Designing a minibinder against mono-oxygenase ydhR from Aquimarina

Target sequence: MQGERTIVHLKFQSTLTELELKKIVENRKEKVREIKGLFSFYCHYNDETKTLGATYIFENIDLARAYIGNFMINGLGPKYGIIPMTLKIDMAQIKKEFQF

Starting binder: SLKELNLSPGKEKVFLKIAKVAAKKFGVKEKDIEKAAVEYAKPYGGYKAEEAERMVKQAIKEGRSDAEFLHLFLAFAPAGTEKALKLILEKLEQ

The predicted pose of the binder on its target:
Amino acid sequence: MQGERTIVHLKFQSTLTELELKKIVENRKEKVREIKGLFSFYCHYNDETKTLGATYIFENIDLARAYIGNFMINGLGPKYGIIPMTLKIDMAQIKKEFQF
Amino acid sequence: SLKELNLSPGKEKVFLKIAKVAAKKFGVKEKDIEKAAVEYAKPYGGYKAEEAERMVKQAIKEGRSDAEFLHLFLAFAPAGTEKALKLILEKLEQ
């Protein structure tokens, strides 16, 4: 079971405006390419709840954990204006995939 | 540096234990967690101690993840009480 691809779901509400957040995400585009073990990256926004988020698919759980640690120590919480109690971070290993 | 947080000796001891546990869980250096806590104190340092403790207790009740507790630790290290930090440590050690 080690080495299974891992999903990270990260979502939050922010003190920043939508324009400010868009600019920050665009400025991080090239750094996202450098994330070790990242296969897929999806930015998303829930308009009803004003909740921003990202979904990542990593090569394995160890690389997903390292990304989360680096997220924190690089100050991305404050940079994105994350409201602390709104931050949700879930990790799950992919057990099955169905394509239709 | 860590001294910028002006932590009491008891709170600093708990802070350093949390940094050690979190560094192991997330594969980062303890010193980088300390540096991040100083950086977080600037935008998040306005919380009152009662607010920080209440938020930590609520996060425990909700069964929040280790990653979410790391963020709360970084946000609340200066504002939180030694008791609030002990609750975070206990949760991270589970």

All structures and binding effects here are computed rather than measured, and may be mistaken.

1. Does changing the binder's Ala36 to Trp, Tyr40 to Asp, Leu70 to Met and His71 to Tyr leave binding intact? No, predicted binding is severely impaired. Tyr40 hydrogen-bonds to the backbone of target Met72 and lies against target Gly75 and Pro78, whereas the short, charged Asp only grazes Pro78. Trp36 picks up a bond to Met72, and Met70 and Tyr71 stay engaged. The lost ring is a plausible cause, though not tested alone. The starting design remains the current lead.

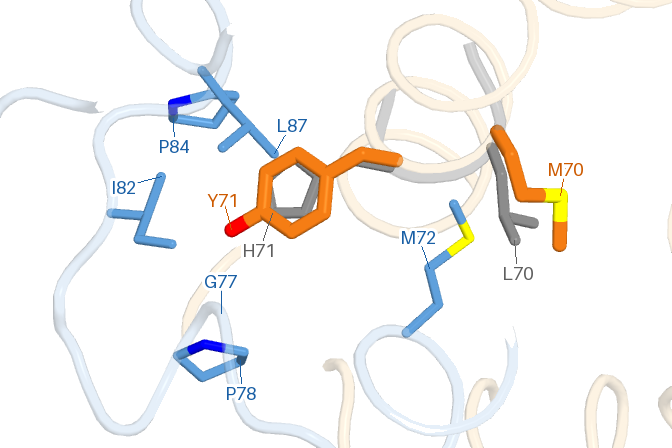
His71 to Tyr and Leu70 to Met, with old side chains gray, new ones orange, and target residues, including Met72, Ile82 and Pro84, blue. Throughout, dashed lines are the polar contacts of just the one model drawn; the discussion ignores those that don't recur across predictions.

2. How does predicted affinity respond to Ala36 to Asn, Tyr44 to Met, Tyr47 to Trp and Glu68 to Lys? It falls sharply, and the binder cannot be placed reliably. In the current lead, Tyr44 bonds to the backbone of target Gly77 and Ile82, which Met, lacking a hydroxyl, could not reproduce. Lys68 would also bring positive charge near target Lys88. Both explanations are conjecture.

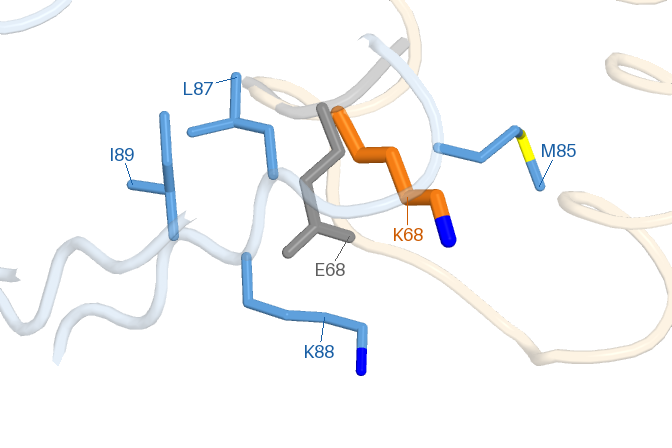
Glu68 to Lys, laid onto the earlier design's pose, near target Leu87, Lys88 and Ile89.

3. What's the verdict on Glu39 to Gln, Glu68 to Asp, Leu72 to Glu and Ala75 to His? Unfavorable: predicted binding is weaker. The binder's Leu72 rests on target Pro84 and Met85, a hydrophobic patch that the charged Glu abandons. Asp68 keeps the backbone bond to target Ile89 but sits near the like-charged target Asp90. His75 reaches target Pro84, and position 39 stays off the interface. Blame cannot be assigned to one substitution.

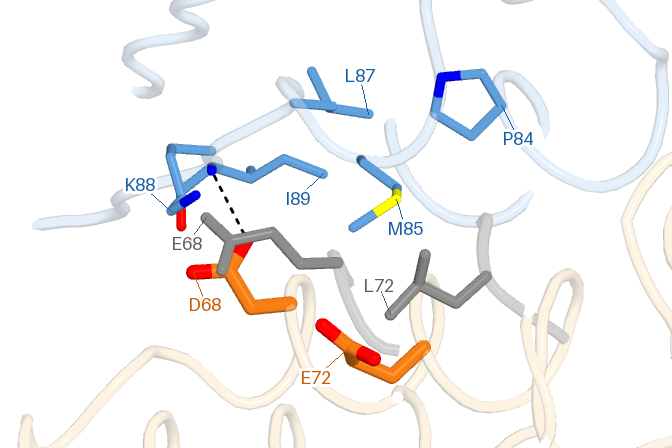
Glu68 to Asp and Leu72 to Glu, with target Pro84, Met85, Lys88 and Ile89.

4. Would one expect Leu74 to Arg to bind less well than the current lead? Yes, predicted binding is much weaker. Both side chains touch target Met72, but with Arg present, the binder's Tyr40 loses its bond to the Met72 backbone and shifts to target Asn74. A long, charged side chain probably suits this hydrophobic spot poorly and disturbs its neighbor.

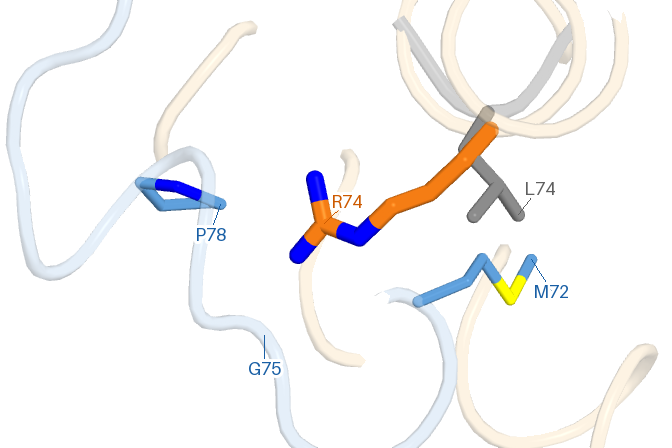
Leu74 to Arg, with target Met72, Gly75 and Pro78.

5. Is Phe76 to Tyr a neutral change? No, it is predicted to be detrimental. Either ring lies against target Pro84, and the contacts offer no clear explanation. The added hydroxyl may be awkward to accommodate in nonpolar surroundings.

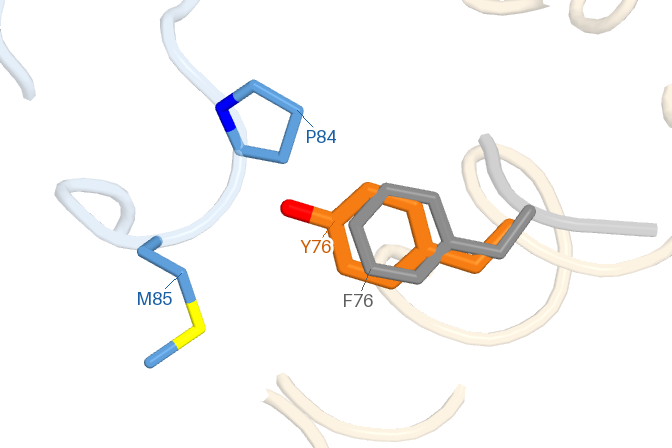
Phe76 to Tyr, with target Pro84 and Met85.

6. Does binding survive Glu68 to Arg unharmed? No, predicted binding is impaired. Glu68 lies along target Lys88 and Ile89 and bonds to the Ile89 backbone. Arg bonds instead to the backbone of target Pro84 and Leu87, while the binder's Gln58 and Arg64 lose interactions with target Met85. A new salt bridge from binder Glu62 to Lys88 apparently cannot compensate for this rearrangement.

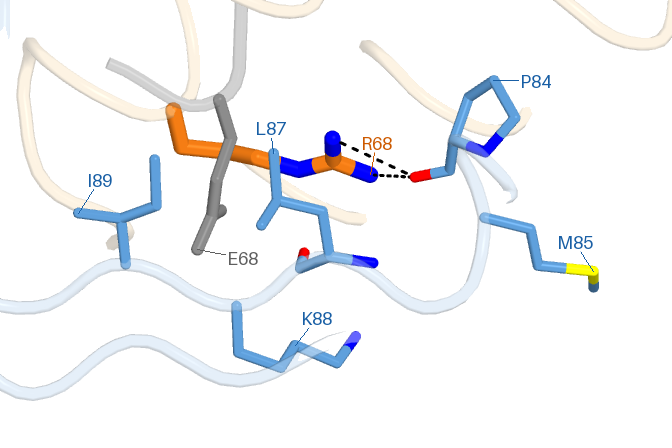
Glu68 to Arg, with target Pro84, Leu87, Lys88 and Ile89.

7. What happens to predicted affinity with Ala79 to Val? It rises, and this design becomes the current lead. Neither residue keeps contact with the target, and the binder's His71 even loses touch with target Met72, so the contacts do not explain the gain. Val might improve packing within the binder around its fourth helix.

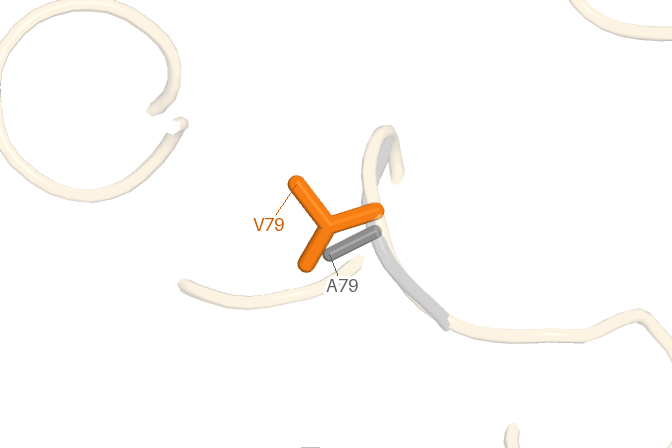
Ala79 to Val, with no target residue close enough to draw.

8. How does Ala75 to Ser fare? Unfavorably, with weaker predicted binding. Ser touches target Pro84, which Ala does not steadily reach in the current lead. However, the binder's Tyr40 loses a backbone bond to target Leu76, and its Tyr44 and His71 no longer rest against target Gly77. A polar group beside the proline may unsettle the fit.

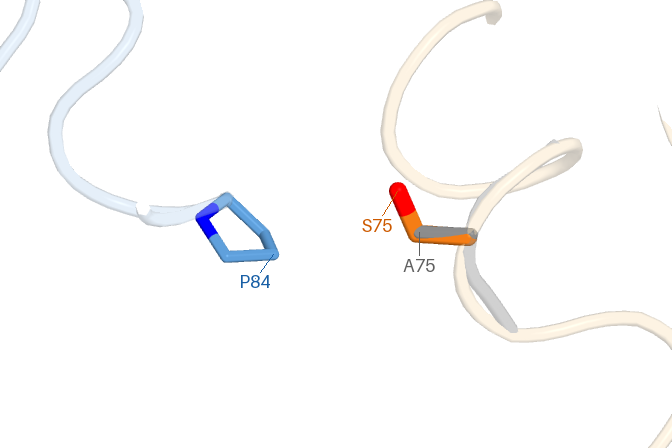
Ala75 to Ser, beside target Pro84.

9. Should Glu50 to Lys weaken binding? No, comparable binding is expected. This position in the binder's third helix makes no lasting target contact with either residue, which is probably why even a charge reversal is tolerated. The current lead keeps Glu50.

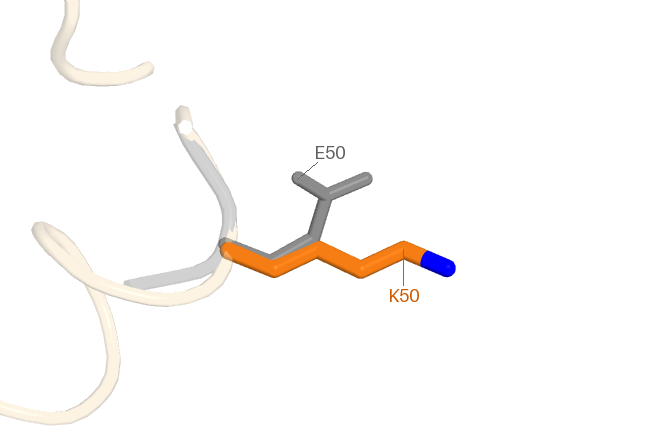
Glu50 to Lys, with no target residue within drawing range.

10. Is Lys86 to Glu neutral for binding? Yes, it is predicted to be neutral. Both side chains, in the binder's fifth helix, stay clear of the target. Binder His71 regains contact with target Met72 to no evident benefit, and the current lead is unchanged.

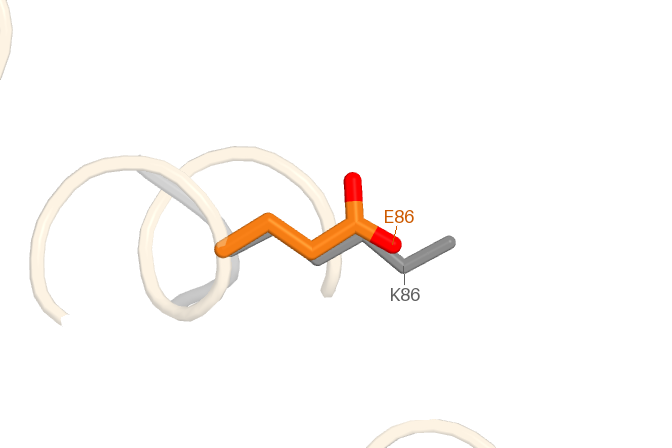
Lys86 to Glu, with no target residue near enough to show.

11. Do Phe26 to Leu, Asp32 to Ala, Ala59 to Phe and Glu68 to Arg leave binding intact? No, predicted binding is badly impaired, and no dependable arrangement of the complex emerges. Shrinking Phe26 and Asp32 could loosen the hold on the target helix carrying Arg65, Gly69 and Ile73, while Phe59 might crowd target Met85. Arg68 is already unfavorable alone, but its share here is unknown.

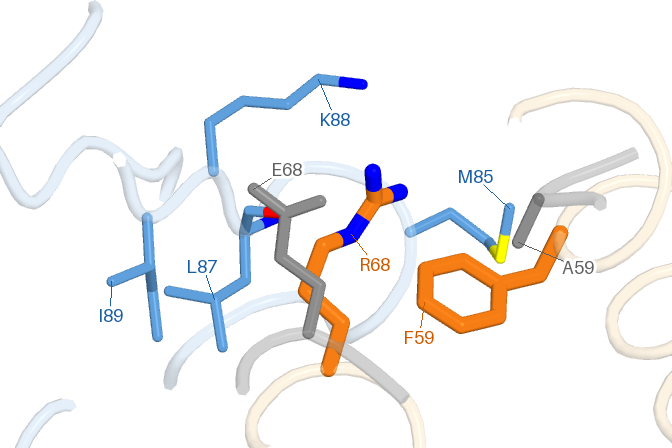
Glu68 to Arg and Ala59 to Phe, with target Met85, Leu87, Lys88 and Ile89.

12. Where does predicted affinity go with Tyr44 to Asn, Glu62 to Ala, Ala67 to Gly and Glu68 to Ala? It drops steeply. Tyr44 covers target Pro78 and Pro84 and bonds to the Gly77 and Ile82 backbone, all of which the shorter Asn gives up. Gly67 and Ala68 only brush target Ile89, and Ala62 loses a faint contact with target Met85. The binder's Tyr40 also loses backbone bonds, so the damage probably has several sources.

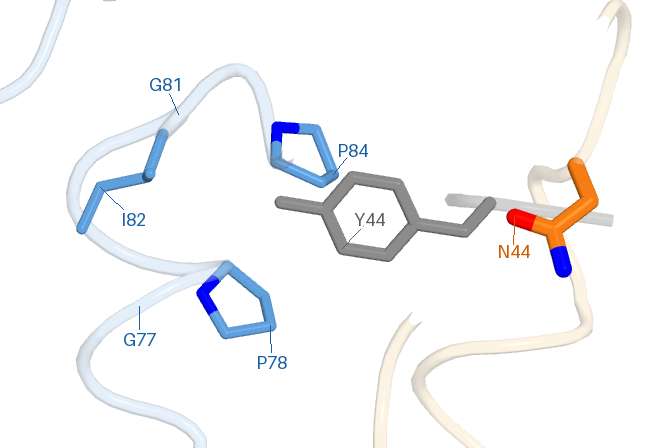
Tyr44 to Asn, with target Gly77, Pro78, Ile82 and Pro84.

13. What's the binding verdict on Leu16 to Lys? Indifferent: no real change is predicted. Neither residue at this position in the binder's first helix engages the target, so the added charge seems to matter little. The current lead keeps Leu16.

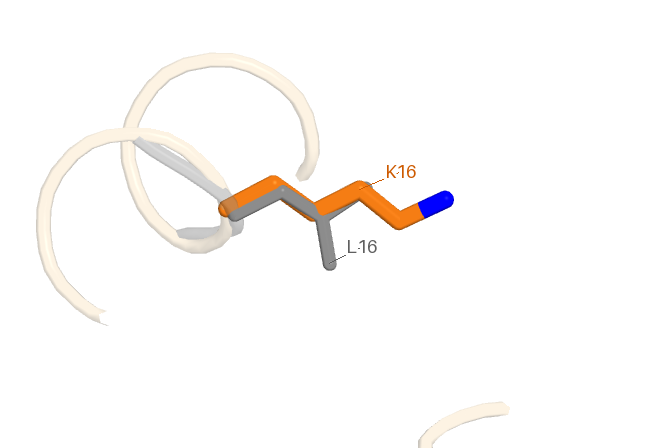
Leu16 to Lys, with no target residue close enough to include.

14. Would a design with Tyr44 to Lys, Arg64 to Gln, Glu68 to Ser and Leu70 to Ile be expected to bind less well than the current lead? Yes, predicted binding is far weaker. Lys44, long but without a ring, finds no lasting contact, and the binder's Tyr40 again loses backbone bonds. Gln64 removes a like charge near target Lys88 but forfeits the bond to target Met85. Ser68 still bonds to target Ile89, and Ile70 still touches target Met72. Losing Tyr44 is again a likely contributor.

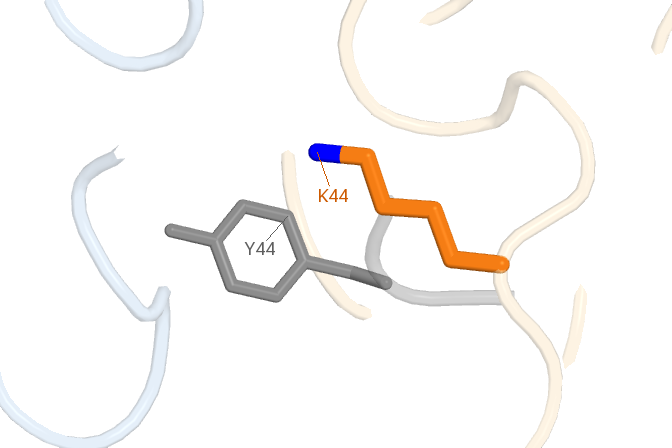
Tyr44 to Lys, with the old binder laid onto the new pose and no target residue close enough to draw.

15. Is the combination of Phe26 to Leu, Val28 to Ala, Glu68 to Asp and Leu74 to Ile neutral? No, it is predicted to be strongly detrimental. Leu26 keeps target Gly69 but trades Arg65 for Met72, and Ala28 leaves Gly69 and only skims target Ile73. Asp68 and Ile74 retain their predecessors' contacts, though binder Tyr40 loses bonds to target Leu76 and Gly77. Glycine leaves a helix surface open, and smaller side chains may cover it poorly.

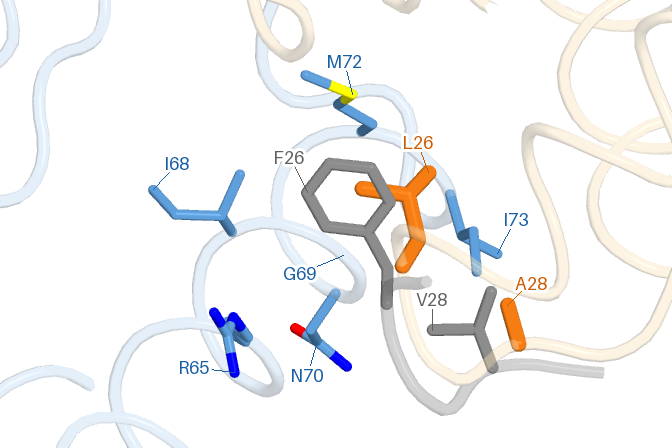
Phe26 to Leu and Val28 to Ala, with target Arg65, Gly69, Met72 and Ile73.

16. Does binding hold up under Phe26 to Tyr, Val28 to Phe, Arg64 to Asn and Glu68 to Arg? No, predicted binding suffers greatly. Tyr26 and Phe28 preserve the contacts with the target helix. Asn64 exchanges the bond to target Met85 for bonds to target Ile89 and Asp90, while Arg68 leaves Ile89 and sits near the positive target Lys88. Binder Tyr44 also loses target Gly77. With Arg68 present, the larger side chains at 26 and 28 cannot be judged separately.

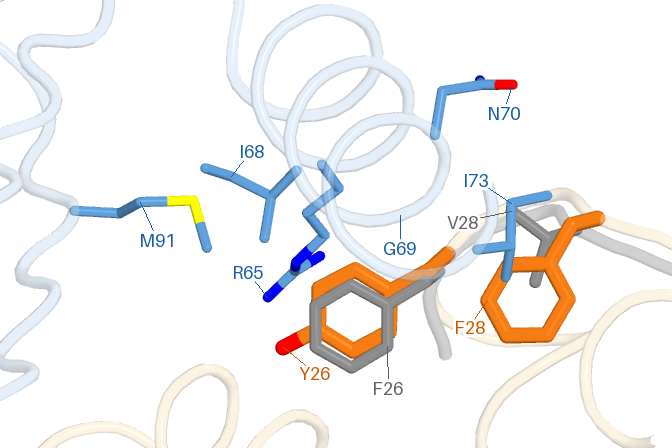
Phe26 to Tyr and Val28 to Phe, with target Arg65, Ile68, Gly69 and Ile73.

17. How does predicted affinity change with Pro43 to Tyr, His71 to Phe, Lys86 to Glu and Lys91 to Arg? It rises, and all four are carried forward. Pro43 touches only target Pro78, whereas Tyr also reaches target Gly81 and hydrogen-bonds to target Thr15. Phe71 keeps target Ile82 and Leu87 and exchanges Gly77 for Met72 and Pro84, a hydrophobic group that should suit a nonpolar ring. Binder Leu72 loses its contacts with target Pro84 and Met85. Glu86, neutral alone, and Arg91 stay off the interface, so Tyr43 and Phe71 are the likelier contributors, though neither is isolated.

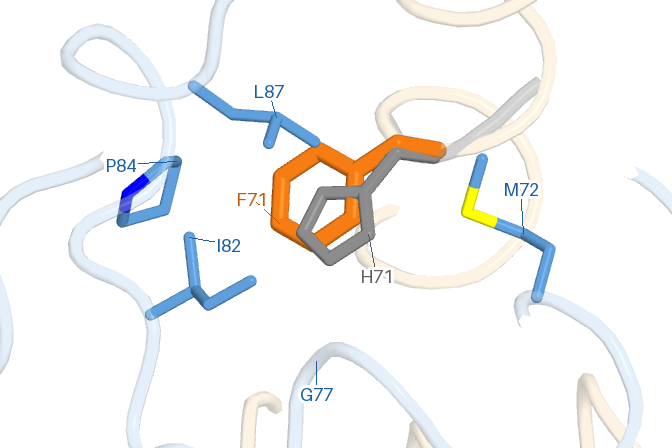
His71 to Phe, with target Met72, Ile82, Pro84 and Leu87.

The best design overall combines Ala79 to Val with the four substitutions of design 17, and is predicted to bind better than the starting binder.

Final binder: SLKELNLSPGKEKVFLKIAKVAAKKFGVKEKDIEKAAVEYAKYYGGYKAEEAERMVKQAIKEGRSDAEFLFLFLAFAPVGTEKALELILERLEQ

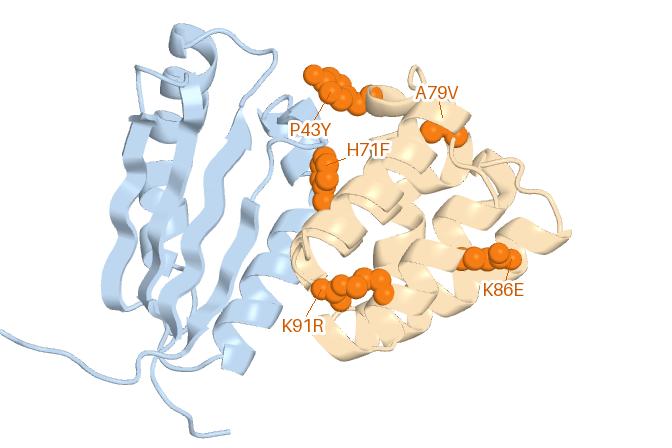
The final complex, with the target pale blue, the binder pale orange, and side chains that differ from the start as orange spheres.

The predictions favor a binder that combines hydrophobic cover with hydrogen bonds to the target's exposed backbone. Tyr40 and Tyr44 supply both along the target stretch from Met72 to Pro84, and Tyr43 extends the interface to target Thr15. Nonpolar Leu70, Phe71, Leu74 and Phe76 suit the patch formed by target Met72, Ile82, Pro84 and Leu87. Phe26 and Val28 cover the target helix around Gly69, while Arg64 and Glu68 bond to the backbone of target Met85 and Ile89. Val79 is favored without touching the target, and binder positions 16, 50 and 86 tolerate changes of charge.

Taken singly, the predictions disfavor Arg at binder positions 68 and 74, Ser at 75 and Tyr at 76. They also argue against replacing Tyr40 or Tyr44, shrinking Phe26 or Val28, or putting a charge at 72, although that evidence comes only from combined substitutions.